Target, a BRCT domain-containing protein from bacteria: MNPDNPFIGKSIAVTGKLDNYTRDGIKARLLELGAKPVSKVSGRTDYLILGTRPGNKLVKALALEITVLSEQEFERMNS
Starting binder, a 68-residue minibinder: DPPIDSLIIPVIVNGRTFIVIYARVVGSGRATLSVIRPDGSFYTLKVLKKDAEAKIREIIRRIRRENQ

Co-folded model of the target and the binder:
């Protein structure tokens, strides 16, 4: 089955520490889903995945009105 | 990168820390508020810049009331 997930073609940044992924692991997972992992938040970023102890990416994402997802929300939207 | 106006307010109630965040692109009439709860869950809401201070005060009062 080729599921139509919400992340296909989306630019996705990550900030903070994730419970179930290393930094390389989340990048690999995003690529597997057809997403485009990005290292910086910009006006072209579609989602920010928020882990613990986030840095300045969170503030920028909030100001730019980018949708912020918890790790749990990200995983729920993939299923 | 556009210039960003922000405020990060820790609110500590009964040893639990909530983080209230205000963020806005300078010149925008809109701002985004976020509340990060001690368990790491969070929410965001979009407000008009002119309403942001009142909404922040309301959020902080609610956190203190609900978590005594």
């Amino acid at each position: 089955m080729n599921p139509d997930n919400p992340f296909i073609g989306k630019s996705i940044a990550v900030t903070g520490k994730l419970d179930n992924y290393t930094r390389d692991g989340i990048k690999a997972r995003l690529l597997e889903l057809g997403a485009k992992p990005v290292s910086k938040v910009s006006g072209r970023t579609d989602y920010l995945i928020l882990g613990t102890r986030p840095g300045n990416k969170l503030v920028k994402a909030l100001a730019l009105e980018i949708t912020v997802l918890s790790e749990q929300e990200f995983e729920r939207m993939n299923s | 990168d556009p210039p960003i106006d922000s405020l990060i307010i820790p609110v500590i109630v009964n040893g639990r820390t909530f983080i209230v965040i205000y963020a806005r692109v300078v010149g925008s009439g809109r701002a985004t508020l976020s509340v990060i709860r001690p368990d790491g869950s969070f929410y965001t809401l979009k407000v008009l810049k002119k309403d942001a201070e009142a909404k922040i005060r309301e959020i902080i009062r609610r956190i203190r009331r609900e978590n005594q």

We begin with the site. The binder addresses a surface of the target built mostly from one helix, with L58, V59, K60, L62, A63 and L64, and from the loop after it, with E65, V68, L69 and S70. L50 on a strand and E73 on another helix complete it. It is largely greasy, with a positive charge at K60 and negative charges at E65 and E73.

The binder meets this surface with a four-stranded sheet. On strand 1, I4 packs against target K60 and A63, while D1, in the loop before it, forms a salt bridge with K60. Strand 2 supplies I21, A23 and V25, all facing the helix. Strand 3 supplies R30, T32 and S34, and strand 4 supplies F42, T44 and K46.

Every structure and every verdict below is a computer prediction; no binding has been measured. We call the best design so far the template. Each design changes the template at one position, and a mutation is carried forward only if it is predicted to improve binding.

The first design is V25F, on strand 2. In the template, V25 packs against target A63, a small contact near the end of the helix. The V25F variant is a drop: it is predicted to bind the target much worse, so the template stays as it is. F25 still packs on A63 and adds L64, but binder T44 loses its contact with target L62. Perhaps the larger ring is simply too bulky here.

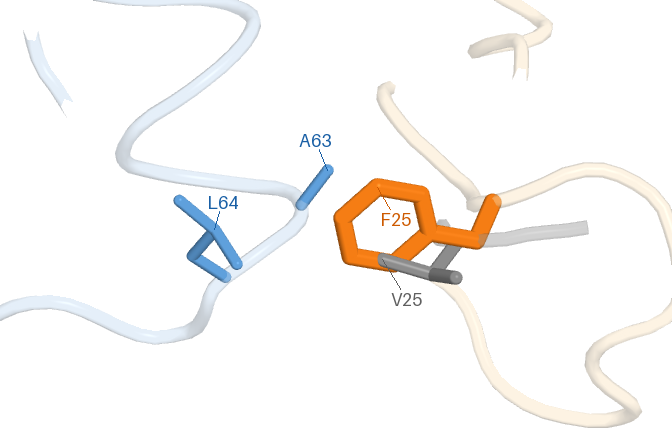
Close-up of V25F, with the old side chain in gray, the new one in orange and target residues A63 and L64 in blue. In every panel, a dashed line is a polar contact in that particular model; only those that persist from model to model count as bonds in the text.

Next door on strand 2 is R24, which makes only a marginal contact with target A63. The mutation is R24L, trading a long charged side chain for a greasy one. The R24L variant should bind the target less tightly than the template, which we keep. L24 touches A63 as lightly as R24 did, yet V25 loses A63 and T44 loses L62. The direct contact does not explain the result; the damage appears at the neighbors.

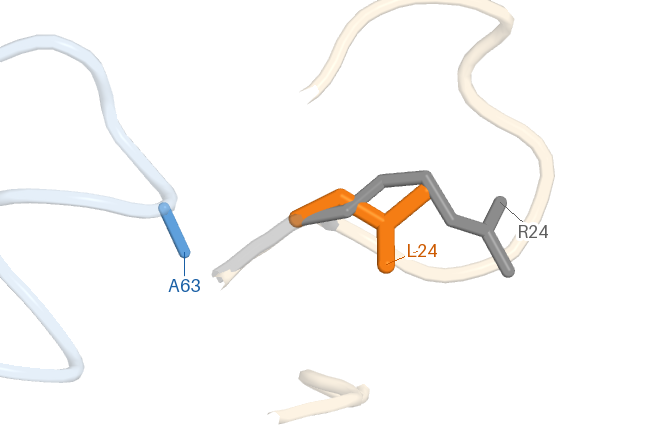
Close-up of R24L beside target residue A63.

Now strand 4, and K46L. In the template, K46 packs against target E65 and forms a salt bridge with it. K46L likely disfavors complex formation, and by a large margin, so K46 stays. The model offers no trustworthy placement for this variant, so we cannot read new contacts. A plausible reason is charge: leucine cannot pair with the acid of E65.

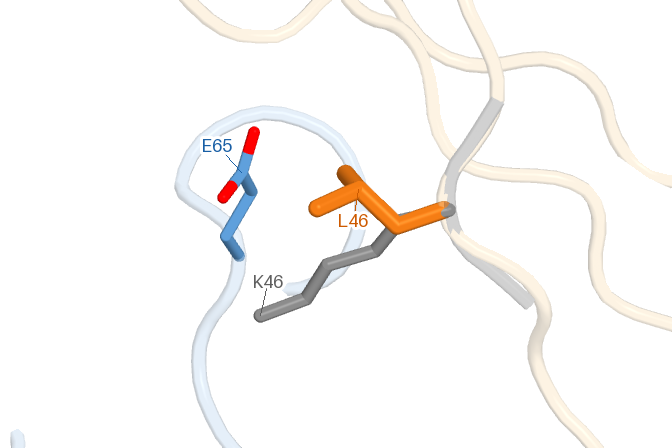
Close-up of K46L, laid onto the earlier design's pose, with target residue E65.

Back on strand 2, A23 sits against target L62 and A63 in the middle of the helix. The mutation is A23V, a modest increase in size. If the binder is given A23V, it will likely bind the target worse, and the template does not change. V23 keeps both contacts and gains V59, but the surroundings pay: I4 loses K60, I21 loses L62, and the salt bridge from R30 to target E65 disappears. The extra bulk probably disturbs a close fit.

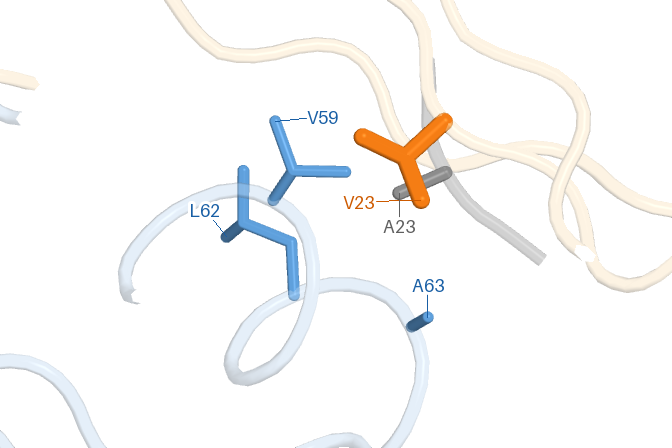
Close-up of A23V with target residues V59, L62 and A63.

That salt bridge is the subject of the next design, R30L. R30, on strand 3, is a second positive charge facing target E65, alongside K46. Annotation for R30L: probably a worse binder, so R30 remains. L30 has no steady contact with the target. Binder P2 and I8 pick up contacts with target L64 and V59, while T44 loses L62. The new greasy contacts do not seem to make up for the lost charge pair.

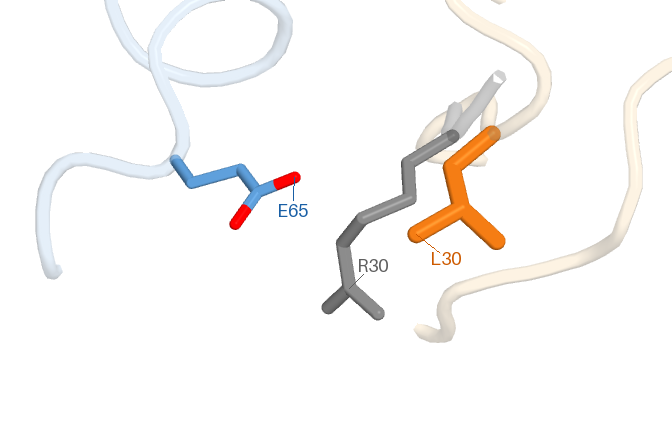
Close-up of R30L with target residue E65.

The next mutation, F42Y, adds a single hydroxyl group. F42, on strand 4, packs against target L50, V68, L69 and S70, the broadest contact in the starting interface. The F42Y variant is a drop, predicted to bind far worse, and the template keeps its phenylalanine. Y42 even gains hydrogen bonds, to the backbone of target V68 and S70 and to E73, but it no longer packs on L69 or S70. We may infer that a polar group suits this greasy pocket poorly.

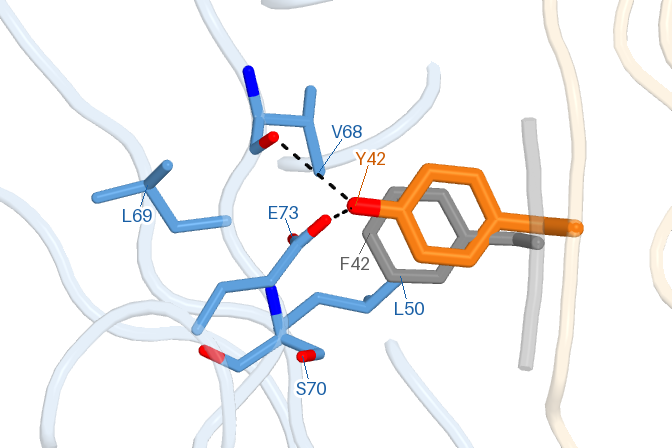
Close-up of F42Y with target residues L50, V68, L69, S70 and E73.

On strand 3, S34 is a small polar residue resting against target L62. The mutation is S34W, the largest side chain available. The S34W variant should bind the target much less tightly than the template, so S34 stays for now. No reliable pose comes out of the model, and the contacts cannot tell us why. Sheer size is the likeliest suspect.

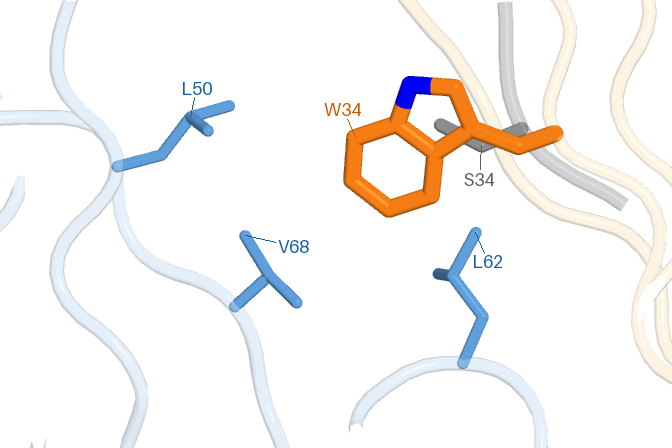
Close-up of S34W with target residues L50, L62 and V68.

We return to A23, which packs on target L62 and A63, with a bigger step: A23I. A23I likely disfavors complex formation, and strongly; the template is unchanged. The predicted pose is too uncertain to interpret. Still, valine is worse here and isoleucine much worse, which fits the idea that this position has little room.

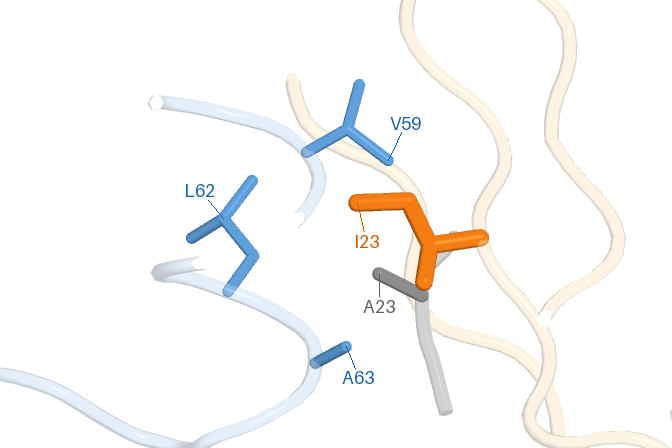
Close-up of A23I with target residues V59, L62 and A63.

R30 also gets a second test, R30V, which again removes the partner of target E65 but leaves a shorter side chain. If the binder is given R30V, it will likely bind the target worse, and R30 is retained. V30 only grazes E65, and T44 again loses L62. Leucine and valine differ in size but share the lack of charge, so the missing salt bridge is the simplest common explanation.

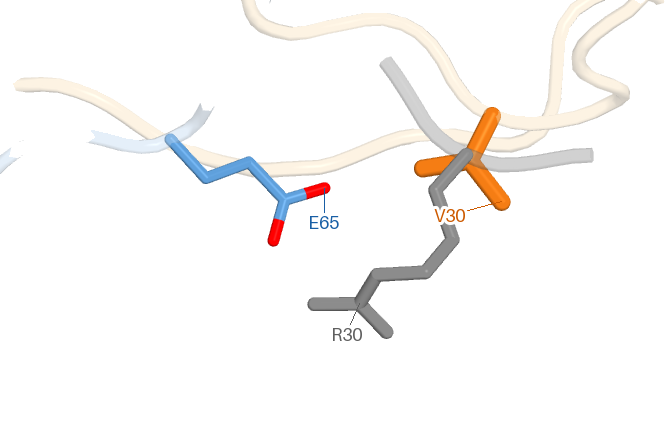
Close-up of R30V with target residue E65.

T44, on strand 4, packs against target L62. T44V swaps its hydroxyl for a methyl group and hardly changes its size. Annotation for T44V: probably a better binder. We carry it forward, and the template now has V44. The listed contact is the same as before, packing on L62, so the contact itself does not account for the gain. A fully nonpolar side chain may simply suit a leucine better.

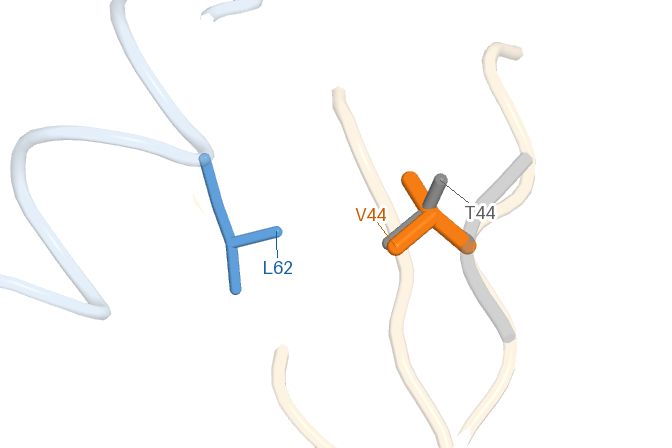
Close-up of T44V with target residue L62.

With V44 in place, we turn to I21 on strand 2, which packs against target L62. The mutation is I21F. The I21F variant is a drop, with much worse predicted binding, and the template stands. Yet F21 packs on L58, V59 and L62, more of the target than before. The contacts do not explain this loss, and they warn us not to judge a design by counting neighbors.

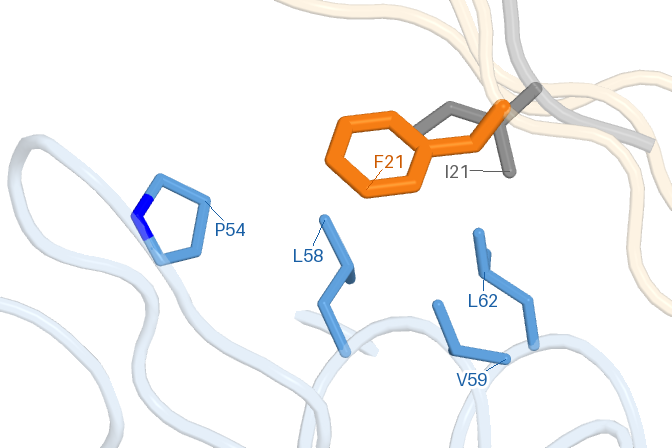
Close-up of I21F with target residues P54, L58, V59 and L62.

A gentler mutation at the same place is I21L, which keeps the size and greasiness and changes only the branching, again opposite target L62. The I21L variant should bind the target much less tightly than the template, so I21 stays. L21 reaches both L58 and L62. Once more the contacts look adequate and do not explain the result; perhaps side-chain shape matters here.

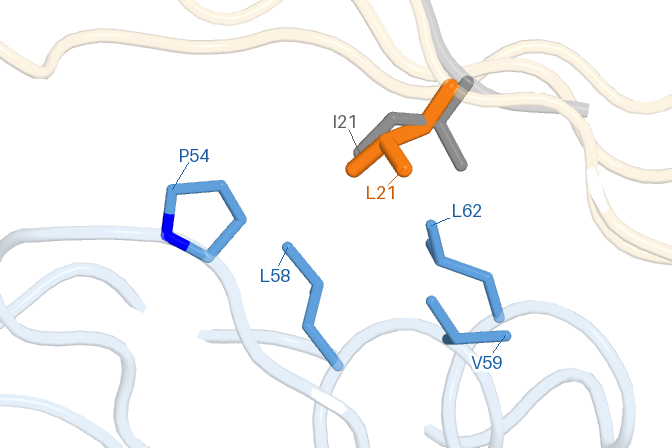
Close-up of I21L with target residues P54, L58, V59 and L62.

S34, still resting on target L62, now receives a negative charge in S34D. S34D likely disfavors complex formation by a wide margin, and the template is unchanged. The model finds no dependable pose. A reasonable inference is that a charged group is poorly matched to the leucine it would face.

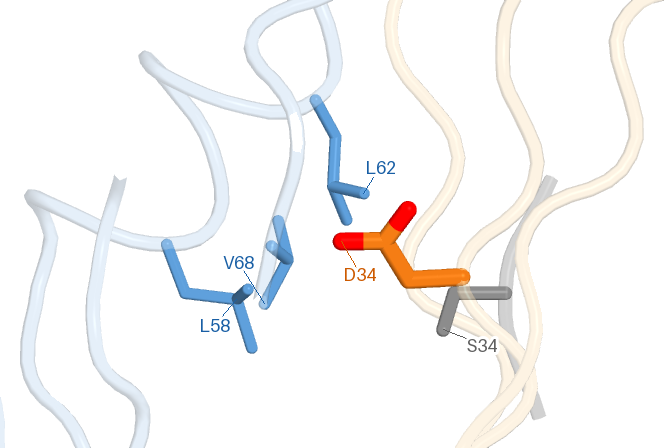
Close-up of S34D, laid onto the earlier design's pose, with target residues L58, L62 and V68.

T32, at the center of strand 3, does two jobs: it packs on target L62 and its side chain hydrogen-bonds to the backbone of L62. The mutation is T32L. If the binder is given T32L, it will likely bind the target far worse, so T32 is kept. L32 packs on L62 and E65, and P2, I8 and I36 gain contacts with target L64, V59 and P54. Against that, K46 no longer packs on E65, and leucine cannot make the hydrogen bond, which is the likely cost.

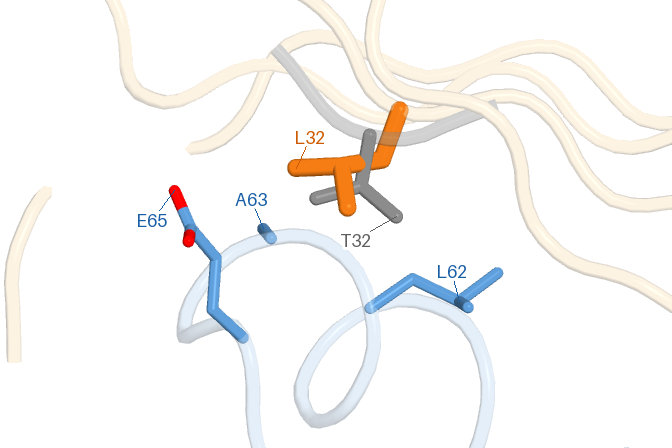
Close-up of T32L with target residues L62, A63 and E65.

F42S tests the broad contact on strand 4 from the other side, replacing the ring that covers target L50, V68, L69 and S70 with a tiny polar group. Annotation for F42S: probably a much worse binder. The template keeps F42. S42 has only a faint contact with L50. Losing most of the greasy surface is a sufficient explanation.

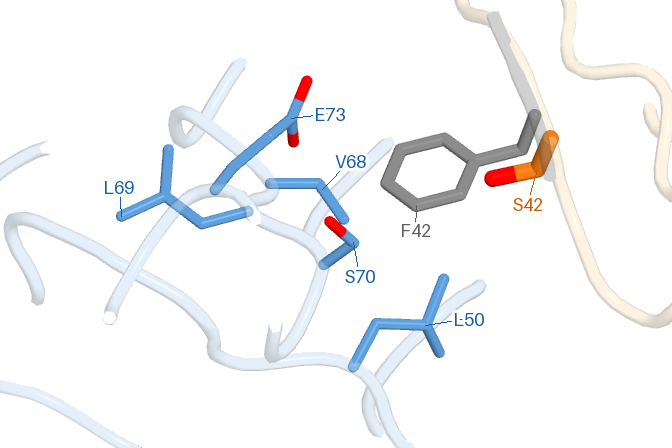
Close-up of F42S with target residues L50, V68, L69, S70 and E73.

S34 comes up again with S34M, a long, flexible, uncharged side chain in place of the serine that touches target L62. The S34M variant is a keeper, predicted to bind the target better, and the template now carries both V44 and M34. M34 packs on L50, L58, L62 and V68, although V44 gives up its contact with L62. The gain probably comes from greasy surface that serine could not cover.

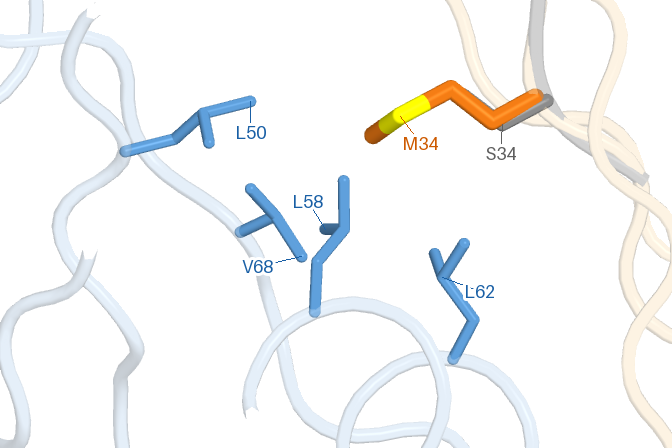
Close-up of S34M with target residues L50, L58, L62 and V68.

With M34 as its neighbor across the sheet, F42 is changed once more, to isoleucine. F42 still covers target L50, V68, L69 and S70. The F42I variant should bind the target about as well as the template; with no gain, it is not carried forward. I42 keeps V68 and L69, while D1 loses K60 and M34 loses L50. A smaller side chain appears tolerable as long as it stays greasy.

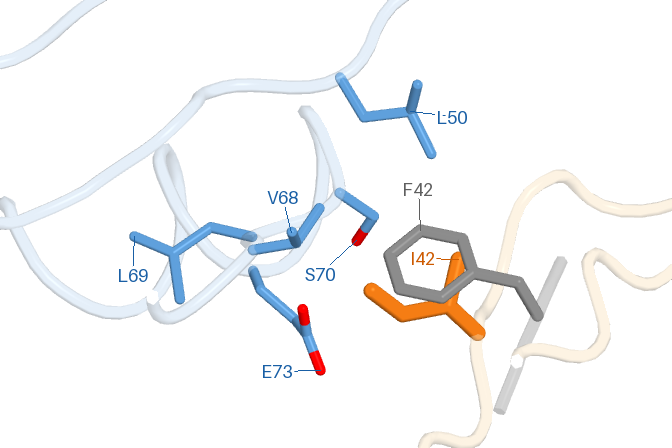
Close-up of F42I with target residues L50, V68, L69, S70 and E73.

The last mutation is K46H, at the lysine that packs on and salt-bridges target E65. K46H likely leaves complex formation unaffected, so the template keeps K46. H46 still packs on E65, though no salt bridge is seen. Histidine is polar and can carry a positive charge, which may be why it is tolerated where leucine is not.

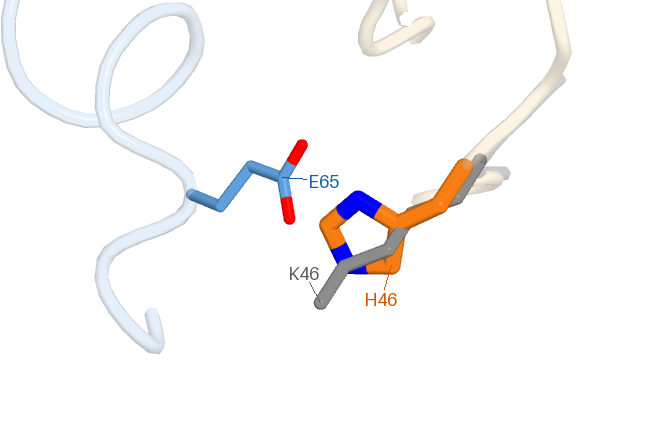
Close-up of K46H with target residue E65.

The best design overall is therefore the starting binder with T44V and S34M, predicted to bind far better than the start: DPPIDSLIIPVIVNGRTFIVIYARVVGSGRATLMVIRPDGSFYVLKVLKKDAEAKIREIIRRIRRENQ

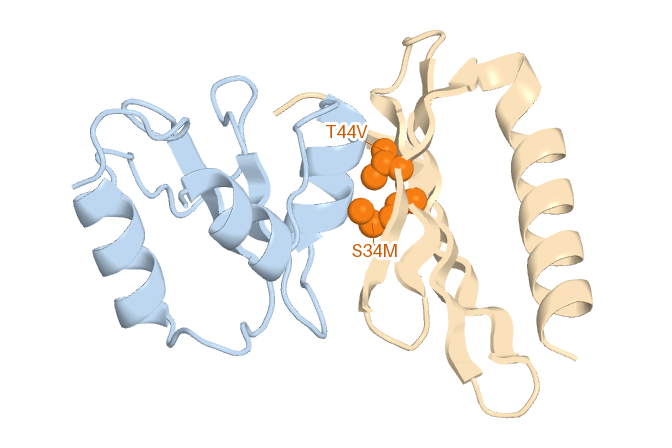
The whole final complex, with the target in pale blue, the binder in pale orange and the side chains that differ from the start as orange spheres.

What does this target want from a binder? Above all, the predictions favor a greasy face against L62 and its surroundings. Position 34 prefers a long, flexible, nonpolar side chain: methionine helps, while tryptophan and aspartate hurt badly. Position 44 prefers valine to threonine, though the contacts do not show why. Position 42 needs a nonpolar side chain over V68 and L69; phenylalanine and isoleucine look equivalent, but tyrosine and serine do not.

Strand 2 calls for restraint. Alanine at 23 is favored over anything larger that we try, and valine at 25 over phenylalanine. Isoleucine at 21 beats both leucine and phenylalanine, for reasons the contacts leave open. R24 is also best left alone, despite hardly touching the target.

Around E65, the predictions favor positive charge. Arginine at 30 outdoes leucine and valine, and position 46 accepts lysine or histidine but not leucine. T32 earns its place with a hydrogen bond as well as packing. D1 and I4, which meet K60, are never mutated, so their importance is untested.

The things to avoid are bulk where the fit is close, charge or added polarity against the leucines, and the loss of a partner for E65. Extra contacts alone are a poor guide: several designs gain them and are still predicted to bind worse.